The binder covers a face of the molecular chaperone DnaJ from an unclassified Thalassotalea, where a sheet carrying aromatic, aliphatic and charged side chains lies beside a helix. The binder is a nanobody that reaches this surface with all three CDR loops. Every structure and binding outcome here is a computational prediction, not an experimental measurement.

Target sequence: MKKLIPIPLLFSCVIPICFANNSIGFDSVADALSSLKEKQGTSFRTYSGWTVVNYTEDNYFVLWSFTPKSHAAHPSAIKRVLIENGNRFFINSSTLCQAEQQACEQLKTQIRNSNNDIYKVMDGDLSG

Starting nanobody: QVQLVESGGGLVQAGGTLKLSCAASGSNYIFLVMAWYRQAPGKQRELVASISVLGRTYYADSVKGRFTISKDNAENTLYLRMNSLKPEDTAVYYCKAADFESDEFVDYWGQGTQVTVSS

Co-folded model of the target and the binder:
């Protein structure tokens, strides 16, 4: 009576899109959103299907944007950290885009443009 | 939708003090900028004071040293403390909040509160 011993299969991940990317501090858009839902002191809002989450932390302001299902780059998460250092204002932005490359590149352009608009509001619109 | 509600206006004699409040309706929204504007009869609406989400303040020259803007993030309420009031400060005072909505800005305005300074 021969016993067949199953050979353990070594599974190696050979997926070109499998990244250890922590630019937003999470491995997926879903994980980021779930974590923010459990975070105290956050403001959640939906605008045109986007989920926007913001909060303050020490001397900086964090603004998260999550694409709606209708967006070509869905799912994507954008983290903006707004920092004042002396008399200067900075935006550190990070993006996790889990869509096709062309859609992700168009999203990068959209983010750059909206970051410029944030700079205008923070530095120019109110300084009179 | 975000709604801004001003309160604390009224009639006061010159040299008096008022404190205006602006409450955002039912939300934990954190705005990039909040501001007080005023409009006197026959004049254009003018910026009085502003405060950014990071706490940077601006004051119009006509009110600098007399008015203080502040924000309570926990209550989501903007304040304007007005000292040494003058008849020239008579106006309707409006609260404004600037918010970032994904890829555009949205301005919210309150309905205004009347401040009248008698001589």

Numbering runs sequentially along each chain, without an antibody scheme. Mutations are always in the binder, and each design is compared with the parent sequence, the best one so far.

We begin with Y29F/S52G. In CDR1, Tyr29 rests against the target's Arg45, while Ser52 in CDR2 only grazes target Met122. The variant's affinity is estimated to be far lower than that of the parent sequence. The model cannot place it reliably, so there are no new contacts to read. Losing a hydroxyl beside arginine or loosening CDR2 with glycine could be responsible.

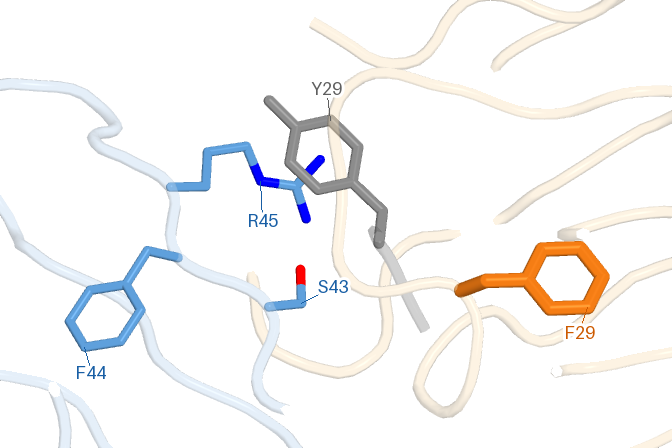
Y29F, laid onto the earlier pose near target Ser43, Phe44 and Arg45, with the old side chain gray, the new one orange and the target blue. In every panel, a dashed line is a polar contact in that particular model; some don't hold up in repeat predictions, and the text doesn't count them.

Y29E/E101R changes both Tyr29 and CDR3's Glu101, which forms a salt bridge with target Arg45 and touches Tyr47. Here the prediction is that binding goes up. Glu29 now pairs with Arg45 and hydrogen-bonds to Tyr47, while Arg101 keeps the Tyr47 contact. The arginine may be better served by an acid from CDR1, though neither mutation is tested alone. Both enter the parent sequence.

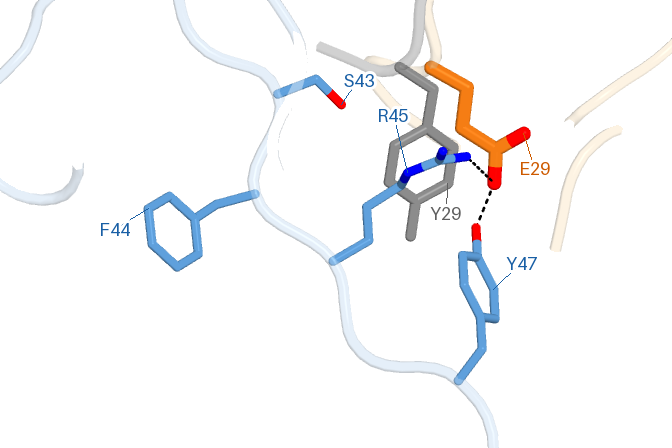
Y29E with target Ser43, Phe44, Arg45 and Tyr47.

L54V/F100R alters two hydrophobic residues. Leu54 in CDR2 lies against target Tyr60, Leu82, Ile83, Glu84 and Phe89, and Phe100 in CDR3 against Leu63, Arg80, Ser114 and Ile118. Binding is expected to decrease sharply, and no dependable pose emerges. Valine has less reach, and arginine would bring positive charge into a greasy site beside target Arg80; either might contribute.

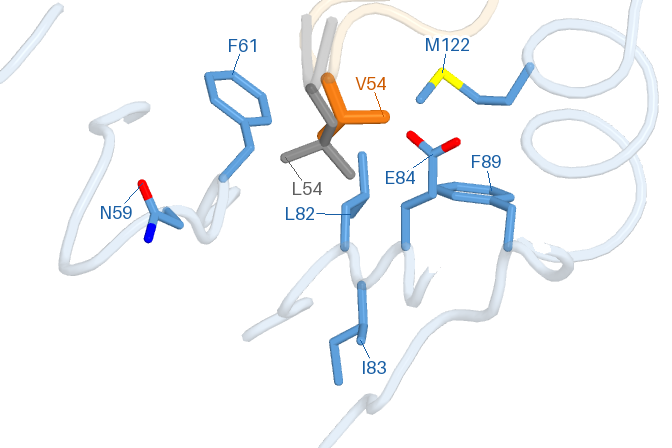
L54V with target Phe61, Leu82, Ile83, Glu84, Phe89 and Met122.

In D103E/F105V, both in CDR3, the original Asp103 just brushes target Gln110 and Ser114, and Phe105 covers Asp117, Ile118 and Val121 on the helix. Introducing the pair is predicted to raise binding. Glu103 forms a salt bridge with target Arg80, hydrogen-bonds to Ser65 and Ser114, and meets Trp50 and Gln110. Val105 keeps the same helix partners. The extra methylene plausibly brings the acid within reach of a polar cluster, although the mutations share the result. Both are carried forward.

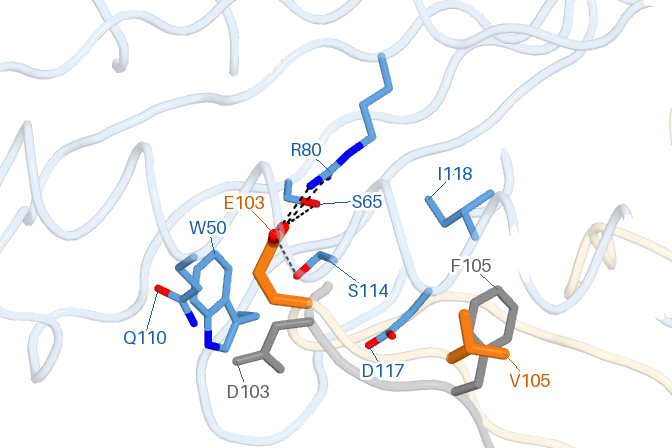
D103E/F105V with target Trp50, Ser65, Arg80, Gln110, Ser114, Asp117 and Ile118.

E29D/R56E shortens the acid facing target Arg45 and Tyr47 and reverses the charge of CDR2's Arg56, which touches target Glu84 and Leu126 and hydrogen-bonds to the Asn87 backbone. Affinity is estimated to be close to that of the parent sequence, which stays. Asp29 preserves the salt bridge and hydrogen bond, while Glu56 retains only the Glu84 contact. A positive charge at 56 seems dispensable.

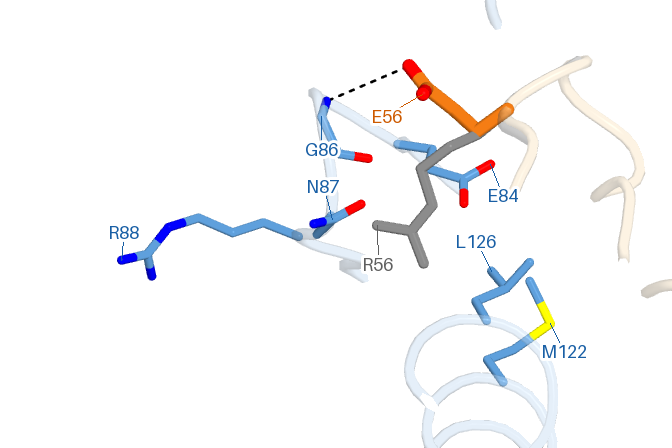
R56E with target Glu84, Gly86, Asn87, Met122 and Leu126.

K96Y/R101L/S102L edits CDR3. Lys96 has no steady partner, Arg101 touches target Tyr47, and Ser102 meets Trp50 and hydrogen-bonds to the Tyr47 backbone. The computed call is that binding is flat. Tyr96 reaches target Leu126, Leu101 meets Val52, and Leu102 lies against Tyr47 and Trp50. Added hydrophobic contact may simply offset lost hydrogen bonding. None of the mutations is kept.

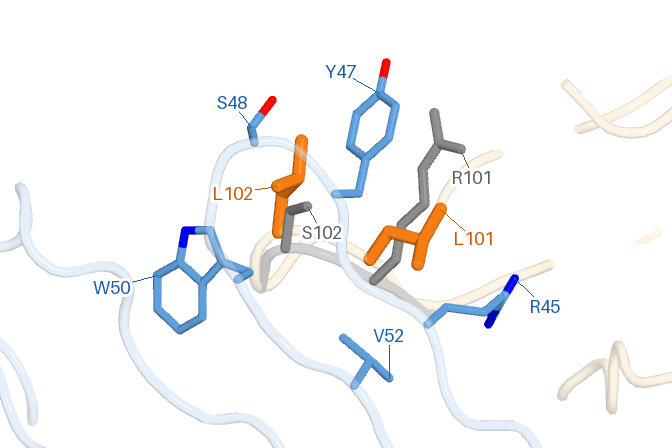
R101L/S102L with target Arg45, Tyr47, Ser48, Trp50 and Val52.

E29N/Y58K/K96H neutralizes the acid paired with target Arg45, replaces Tyr58, which lies along target Leu126 to Gly128, and changes the unpartnered Lys96. Binding is expected to stay level, so the parent sequence stands. Asn29 hydrogen-bonds to Arg45, Lys58 skims target Met122 to Gly124, and His96 finds no lasting contact. A neutral polar group apparently suffices at 29.

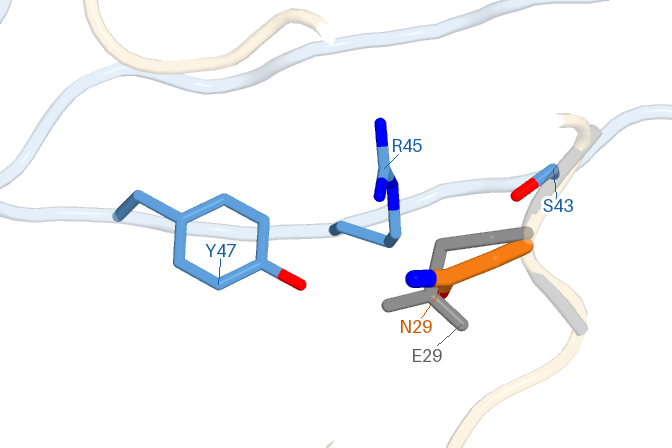
E29N with target Ser43, Arg45 and Tyr47.

E29F/S102W/V105I enlarges three residues: Glu29 by target Arg45 and Tyr47, Ser102 by Tyr47 and Trp50, and Val105 on the helix. Introducing these is predicted to lower binding greatly, and the placement becomes uncertain. Tryptophan may crowd the target's aromatic rings, and Phe29 offers Arg45 no hydrogen bond. Phe29 has now appeared in both this large drop and the first, but never alone.

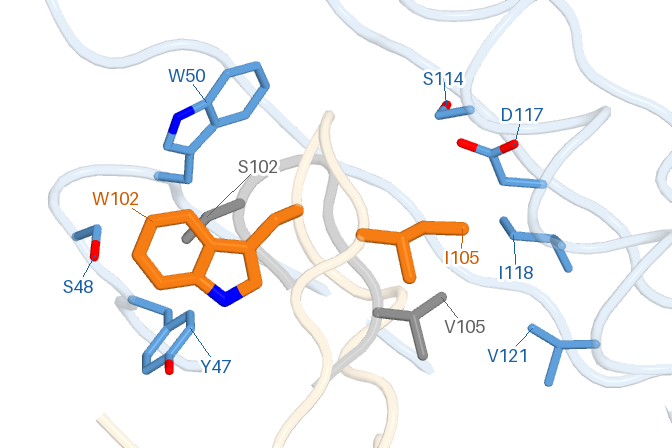
S102W/V105I with target Tyr47, Trp50, Asp117, Ile118 and Val121.

K96H/E103L changes the idle Lys96 along with Glu103, the partner of target Ser65, Arg80 and Ser114. The variant's affinity is estimated to be lower than that of the parent sequence. Leu103 still touches target Trp50 and Gln110 but loses the salt bridge and hydrogen bonds, while His96 grazes Leu126. Since His96 was tolerated earlier, the missing carboxylate is the likelier cause.

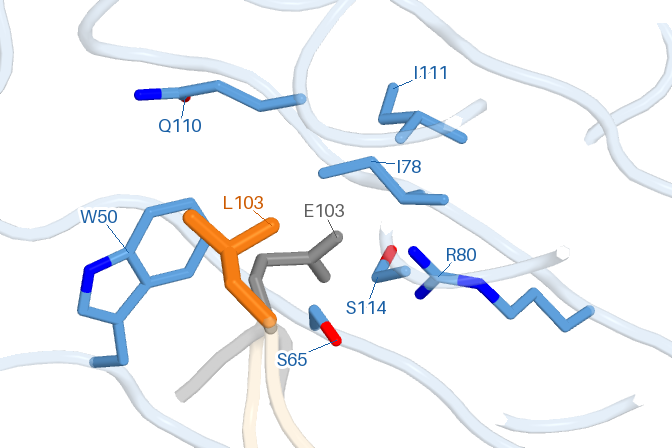
E103L with target Trp50, Ser65, Arg80, Gln110 and Ser114.

Y58K/F100W revisits Tyr58, beside the target's C-terminal tail, and Phe100, seated among target Leu63, Arg80, Ser114 and Ile118. This time the model calls binding flat, and the parent sequence is retained. Trp100 touches the same residues, and Lys58 hydrogen-bonds to the backbone of target Asp123. The site at 100 seems to have room for a larger ring.

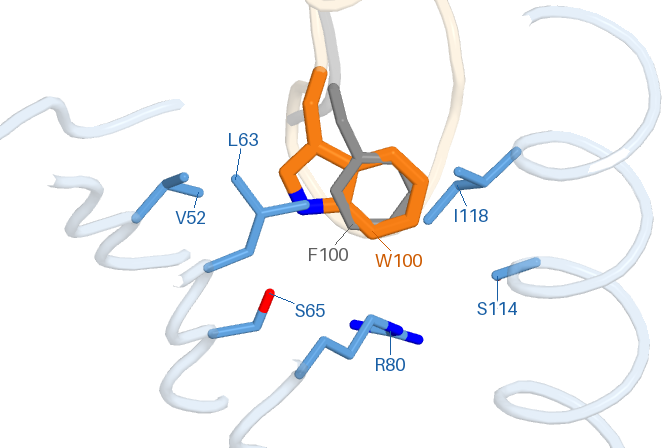
F100W with target Val52, Leu63, Ser65, Arg80, Ser114 and Ile118.

Next comes I30V/A98D/D99I. Ile30 touches target Ser43, Asn54 and Phe61, Ala98 hardly reaches Val121, and Asp99 forms a salt bridge with Arg45. Binding is expected to increase. Val30 settles against target Arg45, Phe61 and Leu63, Asp98 meets Val121, and Ile99 has no steady partner. Binder Asn28 gains backbone hydrogen bonds to target Arg45 and Tyr47, even as Arg45 loses its salt bridges to positions 29 and 99. A better-seated CDR1 may outweigh those ion pairs, but no single mutation can be credited. All three join the parent sequence.

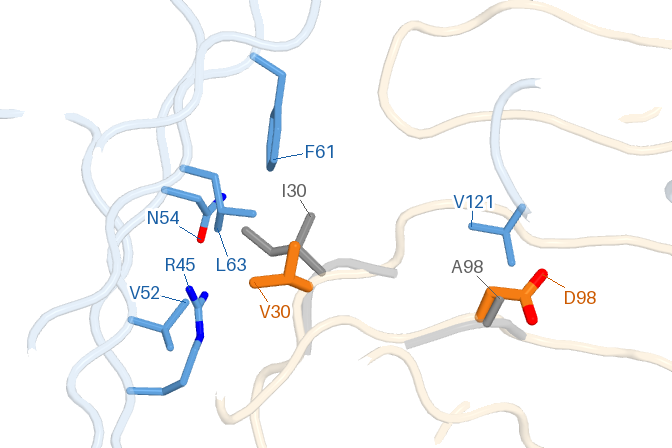
I30V/A98D, with the old binder laid onto the new pose, near target Arg45, Asn54, Phe61, Leu63 and Val121.

In V33I/F100L, Val33 starts against target Val121 and Met122, and Phe100 against Val52, Leu63, Arg80 and Ile118. Introducing these mutations is predicted to lower binding. Ile33 keeps its partners, but Leu100 holds only Ile118. Leucine is probably too small to span sheet and helix as the aromatic rings do.

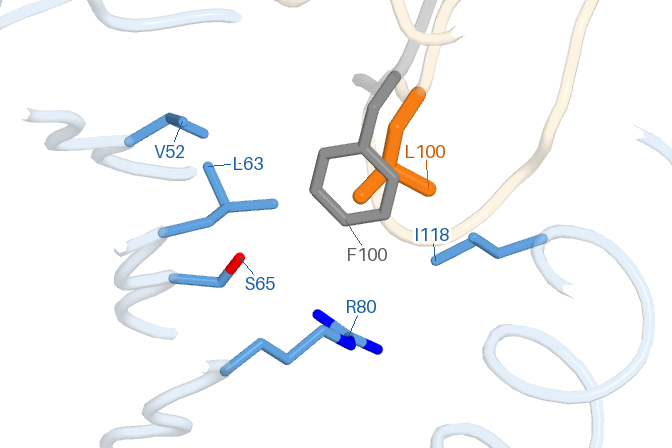
F100L with target Val52, Leu63, Ser65, Arg80 and Ile118.

S27L/E29L/L54K changes the unpartnered Ser27, Glu29, which hydrogen-bonds to target Tyr47, and Leu54, now surrounded by target Phe61, Leu82, Ile83, Glu84, Phe89 and Met122. Affinity is estimated to fall far below that of the parent sequence. Both new leucines make only glancing contact, and binder Asn28 loses its bond to target Arg45. Lys54 keeps Phe61 and Glu84 and hydrogen-bonds to the target's Asn59 backbone. Both loops lose contacts, so the cause could lie in either.

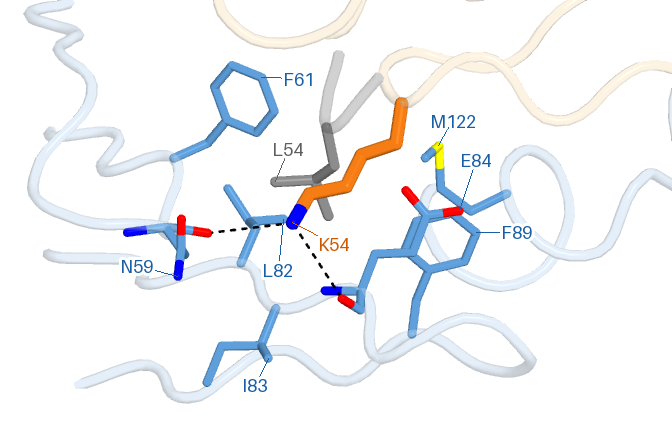
L54K with target Asn59, Phe61, Leu82, Glu84, Phe89 and Met122.

E29Q/R101K alters two residues that both touch target Tyr47. The computed verdict is that binding is flat, leaving the parent sequence in place. Gln29 keeps the hydrogen bond and Lys101 keeps the contact. Again, position 29 seems to need polarity more than charge.

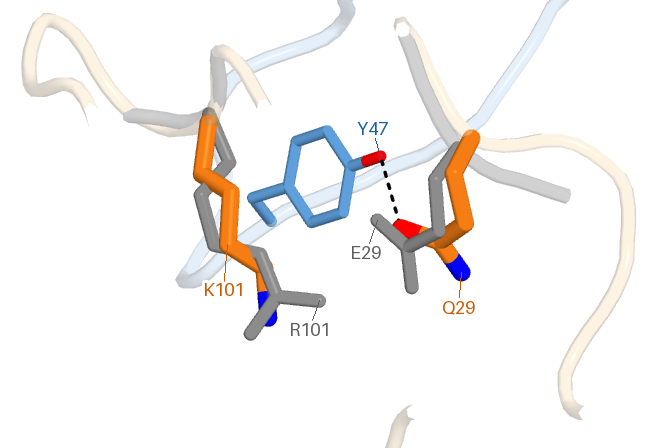
E29Q/R101K with target Tyr47.

V30Y/R56Y replaces Val30, lying against target Arg45, Phe61 and Leu63, and Arg56, which now pairs with Glu84 and hydrogen-bonds to the Gly86 backbone. Binding is expected to decrease. Tyr30 touches target Asn54 and Phe61 but misses Arg45 and Leu63, and Tyr56 meets Glu84 and Gly86 without the polar bonds. Because glutamate was tolerated at 56 in an earlier parent, bulk at 30 is a reasonable, unproven suspect.

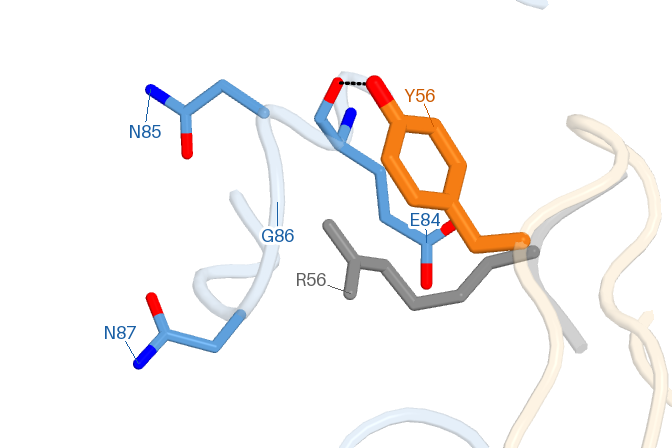
R56Y with target Glu84, Asn85, Gly86 and Asn87.

E29D/L54R shortens the partner of target Tyr47 and replaces Leu54 in the patch around target Phe61 and Met122. Introducing the pair is predicted to leave binding intact, and it is not adopted. Asp29 keeps its hydrogen bond. Arg54 gives up much of the patch and, like lysine, bonds to the target's Asn59 backbone and touches Phe61 and Glu84. These contacts do not explain the different outcomes, which shifts some suspicion onto the CDR1 leucines that accompanied lysine.

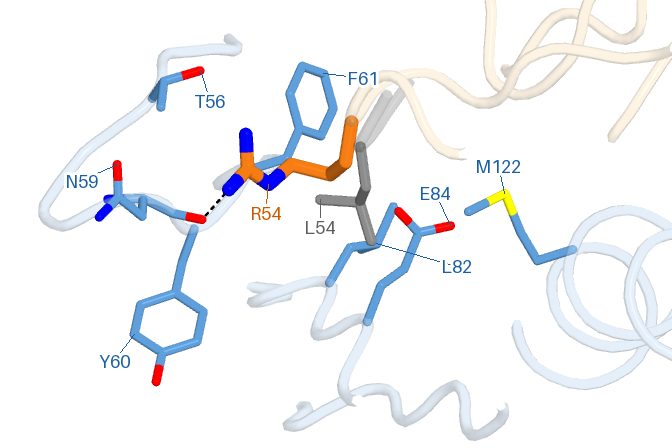
L54R with target Asn59, Tyr60, Phe61, Leu82, Glu84 and Met122.

S52T/S102E changes Ser52, against target Met122, and Ser102, against Tyr47 and Trp50. Affinity is estimated to be close to that of the parent sequence, which remains. Thr52 and Glu102 keep the same partners, suggesting that both sites tolerate modest growth.

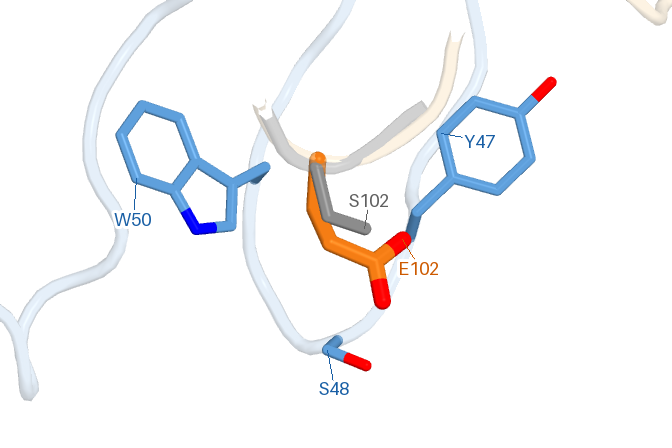
S102E with target Tyr47, Ser48 and Trp50.

The best design overall is Y29E/I30V/A98D/D99I/E101R/D103E/F105V. It is predicted to bind far better than the starting nanobody, and the model is confident in its interface.

Final sequence: QVQLVESGGGLVQAGGTLKLSCAASGSNEVFLVMAWYRQAPGKQRELVASISVLGRTYYADSVKGRFTISKDNAENTLYLRMNSLKPEDTAVYYCKADIFRSEEVVDYWGQGTQVTVSS

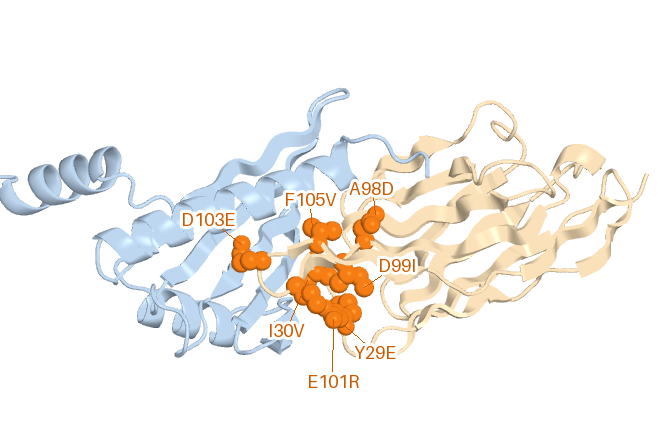
The final complex, with the target pale blue, the binder pale orange and the side chains that differ from the start as orange spheres.

For this target, the predictions favor a CDR3 that bridges sheet and helix. They point to an aromatic ring, phenylalanine or tryptophan, at binder position 100, between target Leu63, Arg80 and Ile118, and to glutamate at 103, reaching target Ser65, Arg80 and Ser114. Valine at 105 is enough to cover the helix.

In CDR1 they favor an acid or amide at 29 and a compact hydrophobic residue at 30, with the backbone at 28 hydrogen-bonded to target Arg45 and Tyr47. In CDR2, leucine at 54 covers the patch around target Phe61, Leu82, Phe89 and Met122, although arginine is tolerated. Binder positions 58, 96, 101 and 102 accept varied side chains without predicted gain.

The choices to avoid are phenylalanine or leucine at 29, leucine or arginine at 100, and leucine at 103. Tyrosine at 30 or 56, valine or lysine at 54, glycine at 52 and tryptophan at 102 also deserve caution. Each was tried only alongside other mutations, so these warnings are inferences from the predicted losses.